This site on dihydrofolate reductase posed a problem of mixed chemistry. Its helices and loops placed lysines, arginines and acidic groups among a tryptophan, isoleucines and prolines, so a binder had to cover nonpolar surface while leaving the nearby charges with partners or with water. Nothing was tested at the bench: all structures and effects on binding were model predictions.

Target, from an uncultured bacterium: MPEIIESEIVKPEIIGIAAVAANGVIGASNDIPWRIPADWQRFKALTMGNVLIMGRKTFESIGKPLPGRTSIVVTRNTSVEIEGAMVVHSLEDALAEARKIEASEVFIIGGGELYTQAQHLADRLYVTEVHSAFEGDTYFAIEDPTTWTENKRVHHGTDERHIFPFDFVDYFRQE

Starting design, a 65-residue minibinder: MSERERTIRLLIRYLYFNIDDMEYDVERAYQEGDVDLEEFIAEMEDNLKYMRKAIKKLKELAEKQ

A model of the two together, with the target as the first chain:
């Protein structure tokens, strides 16, 4: 593959999007211990028409390519093919593919390994802070809070469909 | 938890996921009133396709007992 000519390709804004429990958990053994319909609605509204970059475990948790979005799945397994998604072998390759299709925004949607890599590159983080602790084995945390400015926080209390309170929080990289 | 139990839990959560997605689309269409009907139908059919796949896998697990 020839090297990309950076000066002629639009560089997408890189956005991390995650839902995180009060104790930092984002998942447990291929399971998400909460169901927050408002978070799914927000996720769909933010990501529709855009590129999604995810690890294989996250793709398996969702169970299908999401309609109206371009799915790029990162895996070290070179023999994997996924109908309806592009398979690549590194975050760098995923971002290169997003540039080729001239995406203006790309969403990194998990899991923990990709979030760790992406925090050094992301321009924004959309975090749903779930106000309950859960048992789990996969975690997310902002590694250096001094590089992020909280731009917006919207509180959502409990209701008939939401048994845990949560906040939608927008973080922007400070520069 | 056994691998069988994990698989069943994932399939059930997957059904929840598609149900939530369909609810979002239906609510938006009802509230806005002017939706692209072809896109709406395609999304509903996509949800049904994957829910049917999940049910097929659950049936196969039930037959293996």
């Amino acid at each position: 593959m020839p090297e990309i000519i950076e000066s002629e390709i639009v560089k997408p804004e890189i956005i991390g999007i995650a839902a995180v429990a009060a104790n930092g958990v984002i998942g447990a053994s291929n399971d998400i211990p909460w169901r927050i319909p408002a978070d799914w609605q927000r996720f769909k509204a933010l990501t529709m028409g855009n590129v999604l970059i995810m690890g294989r475990k996250t793709f398996e948790s969702i169970g299908k390519p999401l309609p109206g979005r371009t799915s790029i799945v990162v895996t070290r397994n070179t023999s994997v093919e996924i109908e309806g998604a592009m398979v690549v072998h590194s975050l760098e390759d995923a971002l290169a593919e997003a540039r080729k299709i001239e995406a203006s925004e790309v969403f990194i949607i998990g899991g923990g390994e990709l979030y760790t890599q992406a925090q050094h590159l992301a321009d924004r983080l959309y975090v749903t802070e779930v106000h309950s602790a859960f048992e789990g084995d996969t975690y997310f945390a902002i590694e250096d809070p001094t590089t992020w400015t909280e731009n917006k926080r919207v509180h959502h209390g409990t209701d008939e469909r939401h048994i845990f309170p949560f906040d939608f929080v927008d973080y922007f990289r400070q520069e | 938890m056994s691998e069988r139990e994990r698989t069943i839990r994932l399939l059930i959560r997957y059904l929840y996921f598609n149900i939530d997605d369909m609810e979002y689309d239906v609510e938006r269409a009802y509230q806005e009133g002017d939706v692209d009907l072809e896109e709406f139908i395609a999304e509903m059919e996509d949800n049904l396709k994957y829910m049917r796949k999940a049910i097929k896998k659950l049936k196969e697990l039930a037959e293996k007992q």

The binder's first helix made most of the initial contacts, and its second lay against the target's Lys44, Lys64 and Pro67. Each mutant was built from, and compared with, the best design so far. All replacements were in the binder.

## Mutant 1: F17W, Y24Q, D46E

This mutant scored far below the starting design. The binder's Phe17 had rested on target Ile62, its Tyr24 on Gln41 and Lys44, and its Asp46 had paired with Lys64. A bulkier ring, a lost ring or a longer acid could each have disturbed the fit, but the complex was too uncertain to tell which.

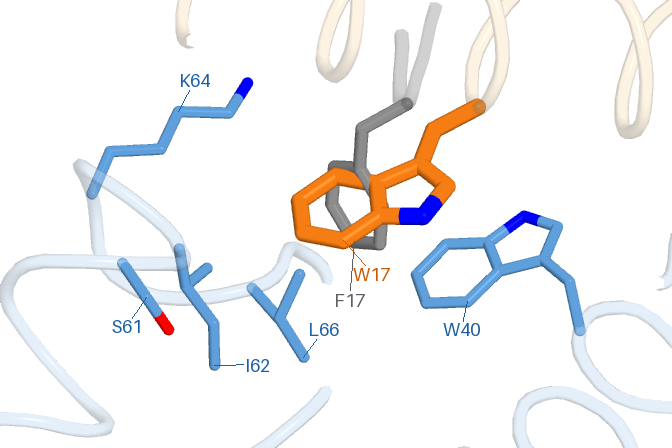
F17W with target Trp40, Ile62 and Lys64; in close-ups, old side chains are gray, new ones orange and target residues blue. These views use one predicted model apiece and draw its polar contacts as dashes; the text counts only contacts that most of the models share.

## Mutant 2: Y14F, N18Q, N47L

Together these replacements were predicted to be severely damaging, and no reliable binding geometry emerged. Y14F removed the hydroxyl from a residue that had hydrogen-bonded to the backbone of target Gly63. N18Q lengthened an amide bonded to target Lys64, and N47L made a marginal neighbor of that lysine nonpolar. Disrupted polar contacts along this loop were a plausible cause.

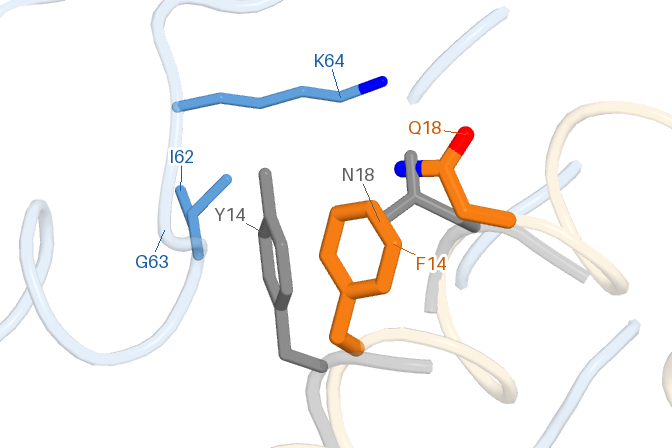
Y14F and N18Q beside target Ile62, Gly63 and Lys64.

## Mutant 3: L10D, F17V, D25W

Predicted binding was much weaker, with the binder's placement left in doubt. L10D added a charge where leucine had only grazed target Asn30, F17V shrank the group covering target Ile62, and D25W removed the acid paired with target Lys44. Their separate costs could not be resolved.

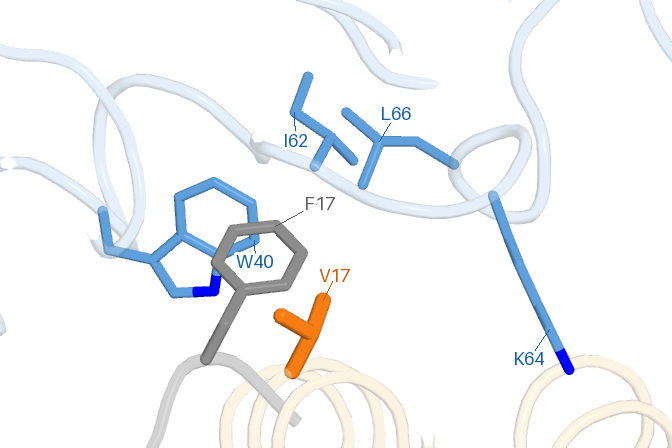
F17V near target Trp40, Ile62 and Leu66.

## Mutant 4: R9K

R9K scored below the starting design. The binder's Arg9 had formed a salt bridge with target Asp31, and the lysine version could not be positioned with confidence. Because the charge was conserved, the result suggested a role for arginine's longer reach or its flat guanidinium group, which can engage both oxygens of a carboxylate.

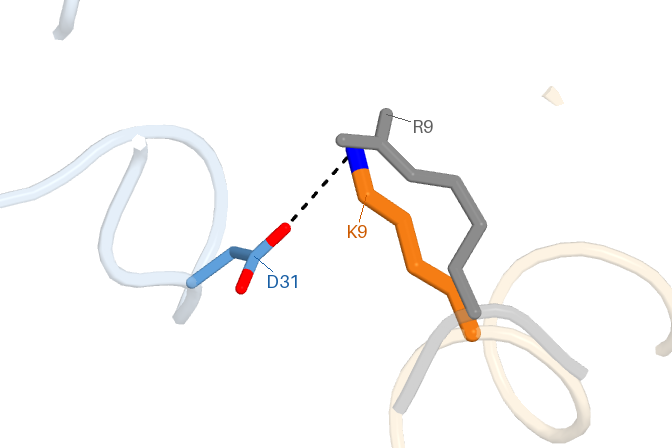
R9K and target Asp31.

## Mutant 5: Y16A, D20M, D21I

This combination was predicted to be damaging. The binder's Tyr16 had lain against target Arg35, while its Asp20 and Asp21 had touched Trp40 and paired with Arg35 and Lys44, respectively. Nonpolar replacements could not preserve those salt bridges, and alanine offered little surface, though without a dependable structure either explanation remained tentative.

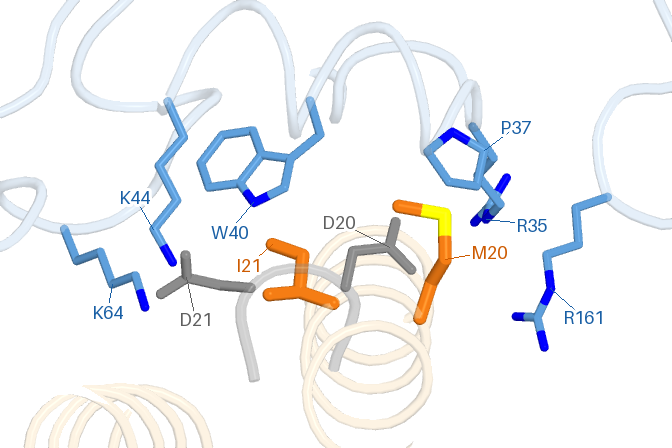
D20M and D21I among target Arg35, Trp40 and Lys44.

## Mutant 6: Y50M

With Y50M, predicted binding was far weaker. Tyr50, on the binder's second helix, had leaned on target Lys64. An aromatic face suits a lysine's hydrocarbon stem and can attract its charge, which flexible methionine may have failed to reproduce. The mutant's own binding mode was unresolved.

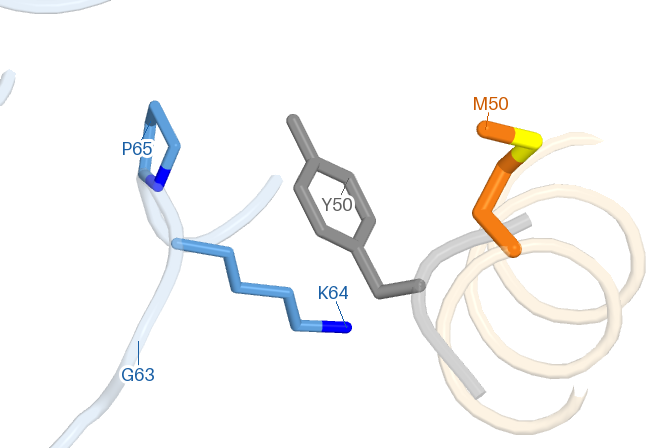
Y50M, overlaid on the earlier design's pose, with target Gly63, Lys64 and Pro65.

## Mutant 7: D46Y

D46Y was predicted to be advantageous and became the best design so far. The binder's Asp46 had paired with target Lys64 and touched Pro67. Tyrosine gave up the salt bridge but lay against both Pro65 and Pro67 and hydrogen-bonded to the Pro65 backbone. Aromatic rings pair well with prolines, which probably helped.

Target Lys64 found another partner in the binder's Asp21. The binder's Glu43 also reached target Pro67, and its Asp20 gained a backbone hydrogen bond with target Gln41.

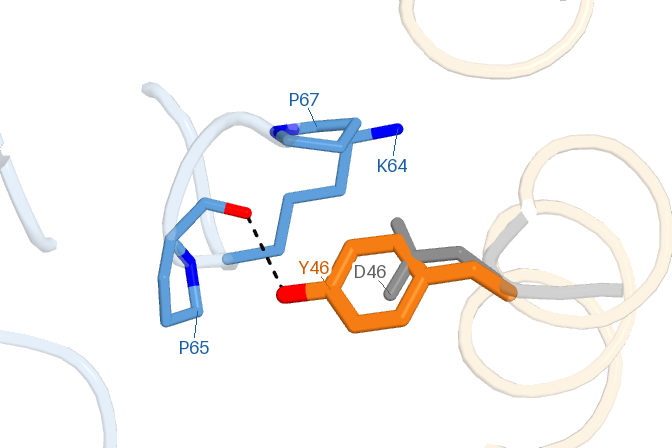
D46Y beside target Lys64, Pro65 and Pro67.

## Mutant 8: Y16L

Y16L scored below the D46Y design. Leucine still touched target Arg35, as tyrosine had, but the binder's Asp20 lost its backbone hydrogen bond with target Gln41. In this setting, the ring may have steadied the neighboring turn of helix better than leucine did.

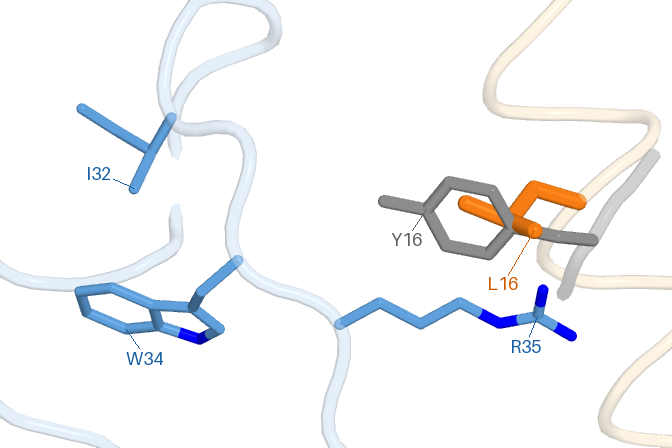
Y16L with target Ile32, Trp34 and Arg35.

## Mutant 9: D20W

D20W was predicted to be tolerated, with no clear gain, and was not kept. The binder's Asp20 had paired with target Arg35 and touched Trp40. Tryptophan spread across Arg35, Ile36, Pro37 and Trp40 and preserved the backbone bond with Gln41. The wider coverage may have been offset by the lost salt bridge and by the binder's Arg9 and Arg13 now lying near the like-charged target Arg35.

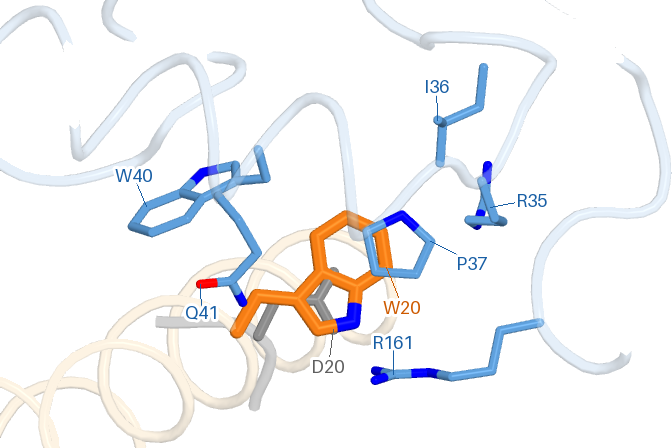
D20W against target Arg35, Ile36, Pro37 and Trp40.

## Mutant 10: D21E

D21E scored above the D46Y design and was carried forward. The binder's Asp21 had touched target Trp40 and bridged Lys44 and Lys64. Glutamate kept Lys44, exchanged Lys64 for Arg69, hydrogen-bonded to Trp40 and reached Leu66 and Pro67, with a new backbone bond to Lys44 as well. The extra methylene apparently carried the same charge to better-placed partners while adding nonpolar contact.

Elsewhere, the binder's Phe17 gained contact with target Ile32 and its Tyr24 a backbone bond with Gln41, although its Tyr46 no longer rested on Pro65.

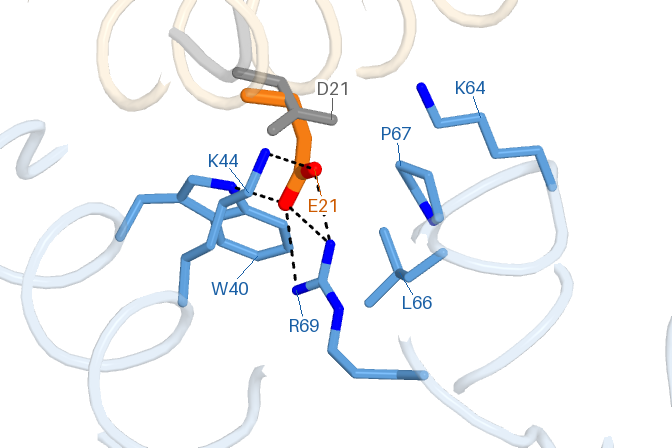
D21E among target Trp40, Lys44, Leu66 and Arg69.

## Mutant 11: Y16I

Y16I was predicted to be severely damaging relative to the design carrying D46Y and D21E. The binder's tyrosine had covered target Arg35, whereas isoleucine yielded no trustworthy complex. Loss of the ring may again have mattered, perhaps compounded by branching close to the backbone, which restricts how a side chain sits on a helix.

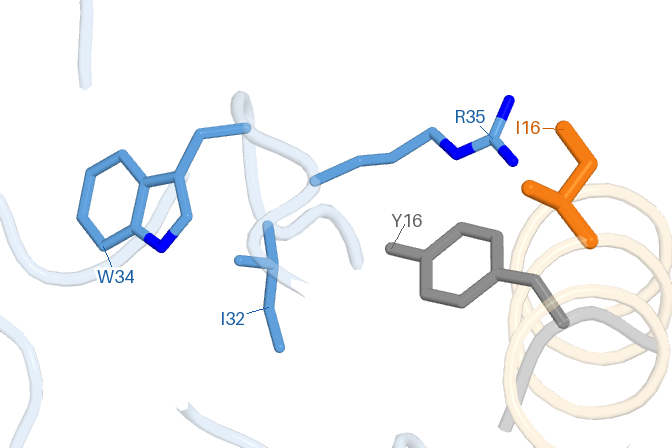
Y16I near target Ile32, Trp34 and Arg35.

## Mutant 12: E23R

Predicted binding became much weaker with E23R. The binder's Glu23 had formed a salt bridge with target Arg161, so the replacement would have turned attraction into repulsion. This was the likeliest explanation, although the mutant's position on the target was uncertain.

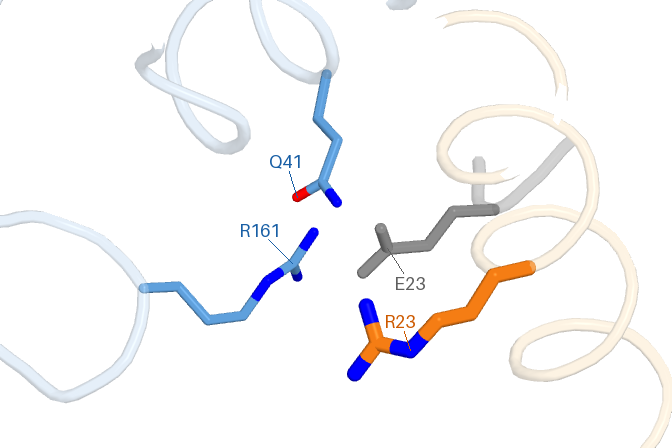
E23R with target Gln41 and Arg161.

## Mutant 13: F17L

F17L scored far below the best design so far. The binder's Phe17 had nestled among target Ile32, Trp40, Ser61 and Ile62; leucine retained only Trp40, with which it gained a backbone hydrogen bond. The binder's Glu21 lost its hold on Trp40, and its Arg9 parted from target Asp31. Added contacts from binder Asp20 to Pro37 and from Glu21 to Lys64 did not compensate. Leucine seemed unable to span this patch as the phenyl ring had.

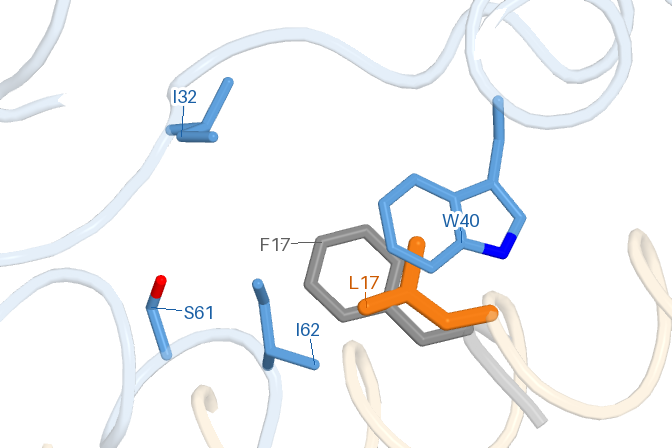
F17L among target Ile32, Trp40, Ser61 and Ile62.

## Mutant 14: Y16L

With Glu21 now present, Y16L gave far weaker predicted binding. Contact with target Arg35 again survived, and the losses lay elsewhere: binder Phe17 left target Ile32, binder Asp20 lost its backbone bond with Gln41, and binder Glu21 lost its hydrogen bond to Trp40. Although Asp20 gained contact with target Pro37, the pattern suggested a less favorable seating of the helix.

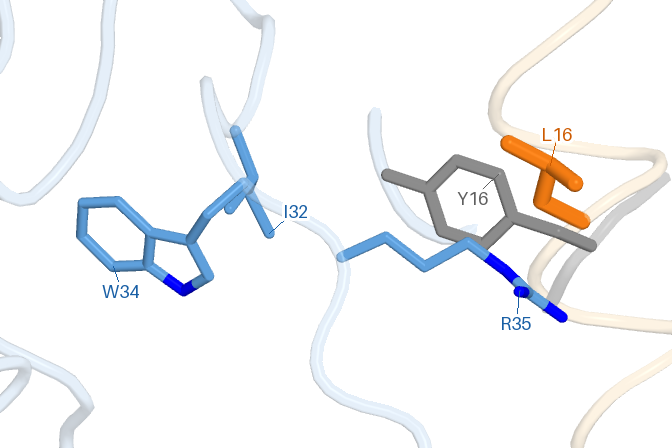
Y16L alongside target Ile32, Trp34 and Arg35.

## Mutant 15: Y14R

Y14R was predicted to be advantageous and was retained. By this stage the binder's Tyr14 had been hydrogen-bonding to the backbone of target Glu60 and touching Ile62 and Gly63. Arginine kept the Glu60 bond and the Gly63 contact but released Ile62, and the binder's Glu21 lost contact with target Pro67. These contacts did not explain the gain, though a positive donor may have suited the backbone carbonyl and acidic character of Glu60.

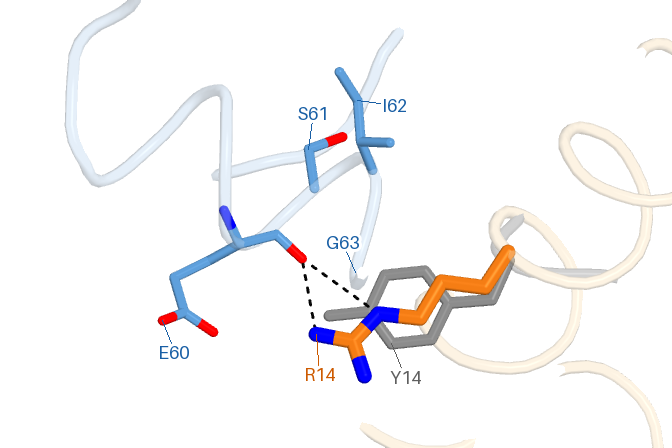
Y14R beside target Glu60, Ile62 and Gly63.

## Mutant 16: E5Q, R13N, Y16L

This mutant scored about level with the Y14R design and was not adopted. Binder position 5 made no persistent target contact with either side chain. The binder's Arg13 had paired with target Asp31 and hydrogen-bonded to the Ile32 and Trp34 backbones, whereas asparagine only brushed Asn30 and Asp31. Leu16 maintained the contact with target Arg35. The contacts did not reveal why these losses were tolerated, but the cost of Y16L appeared to depend on its surroundings.

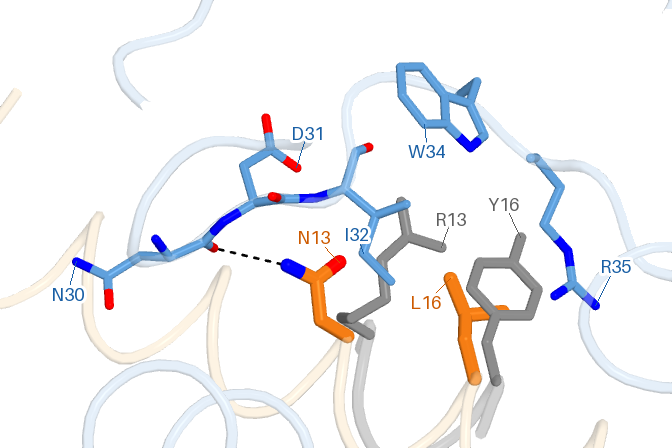
R13N and Y16L near target Asn30, Asp31 and Arg35.

## Mutant 17: Y24M

Y24M was predicted to be damaging. The binder's Tyr24 had lain along target Gln41, Lys44 and Ala45. Methionine still touched Gln41 and Lys44 but lost Ala45 and the backbone bond with Gln41. The binder's Asp20 also lost its links to target Trp40 and Gln41, and its Glu21 lost the Trp40 hydrogen bond while regaining Lys64. The broad ring had probably helped align the binder with this target helix.

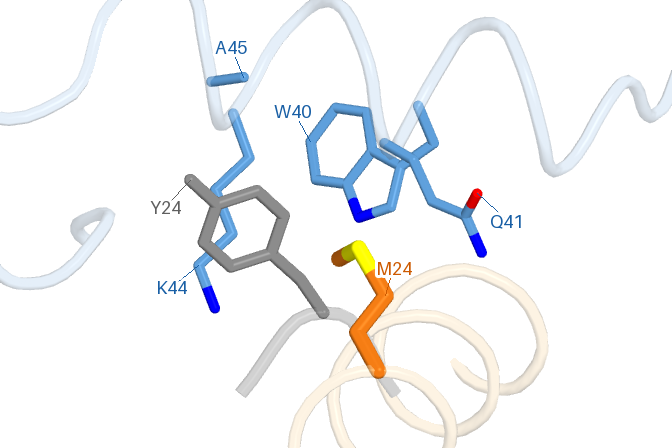
Y24M against target Trp40, Gln41, Lys44 and Ala45.

## Mutant 18: R13N, Y16L, D20W

Predicted binding was stronger, and all three replacements were carried forward. The binder's Asn13 hydrogen-bonded to target Asp31 and Arg35, in place of arginine's salt bridge and backbone bonds. Leu16 stayed against target Arg35, and Trp20 traded aspartate's salt bridge for coverage of Arg35, Ile36, Pro37 and Trp40.

In mutant 9, Trp20 had been accompanied by binder Arg9 and Arg13 close to target Arg35. Here Arg9 was again close, but position 13 offered a neutral partner, which may have let the tryptophan's coverage pay off. The gain could not be assigned to any single replacement.

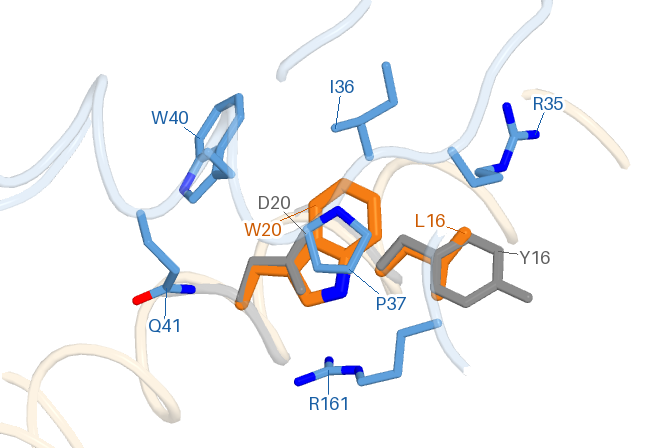
D20W and Y16L with target Arg35, Ile36, Pro37 and Trp40.

## Mutant 19: N18L, E23K, E43K

These replacements scored far below the best design so far and left no credible docked arrangement. N18L removed the amide bonded to target Lys64, while E23K and E43K reversed the charges paired with target Arg161 and Lys44. Repulsion was a likely contributor, consistent with E23R, but the individual effects were not separated.

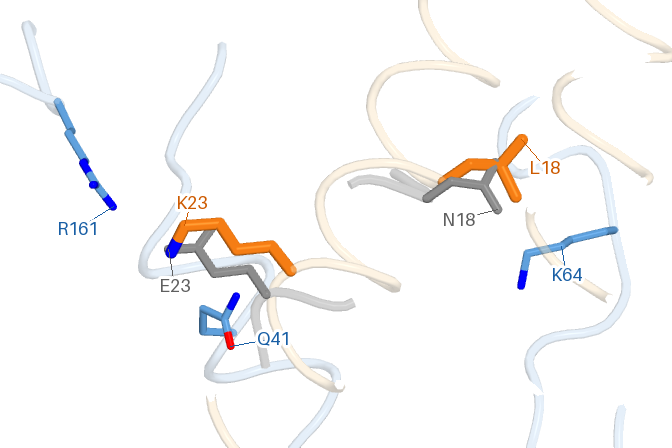
E23K and N18L with target Gln41, Lys64 and Arg161.

## The final design and what the site favored

The best design overall was mutant 18, which carried R13N, Y14R, Y16L, D20W, D21E and D46Y. It scored far above the starting design, and its interface was predicted with confidence.

Final sequence: MSERERTIRLLINRLLFNIWEMEYDVERAYQEGDVDLEEFIAEMEYNLKYMRKAIKKLKELAEKQ

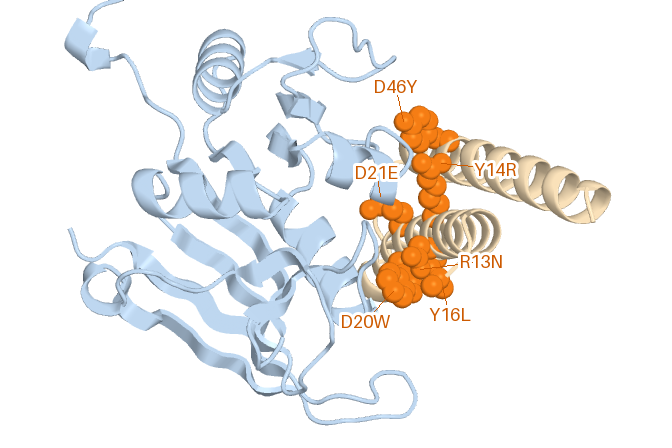
The final complex, with the target pale blue, the binder pale orange and side chains that differ from the start as orange spheres.

The predictions favored aromatic side chains at the binder's main packing positions: Phe17 against target Trp40, Ser61 and Ile62; Tyr24 along Gln41, Lys44 and Ala45; Tyr46 over Pro65 and Pro67; and Tyr50 against Lys64. Among charged binder residues, they favored the longer acid Glu21 for target Lys44 and Arg69, Glu23 for Arg161, Arg9 for Asp31 and Arg14 at the Glu60 backbone. The binder's Asp25 and Glu43 also paired with target Lys44, and its Asn18 and Asn47 bonded to Lys64, although none of these was varied alone.

Around target Arg35, the favored arrangement was a set: a neutral amide at binder position 13, leucine at 16 and tryptophan at 20. The predictions argued against replacing Tyr16 with a branched aliphatic residue on its own, exchanging the rings at 17, 24 or 50 for aliphatic side chains, substituting lysine for Arg9, or placing positive charge opposite target Arg161.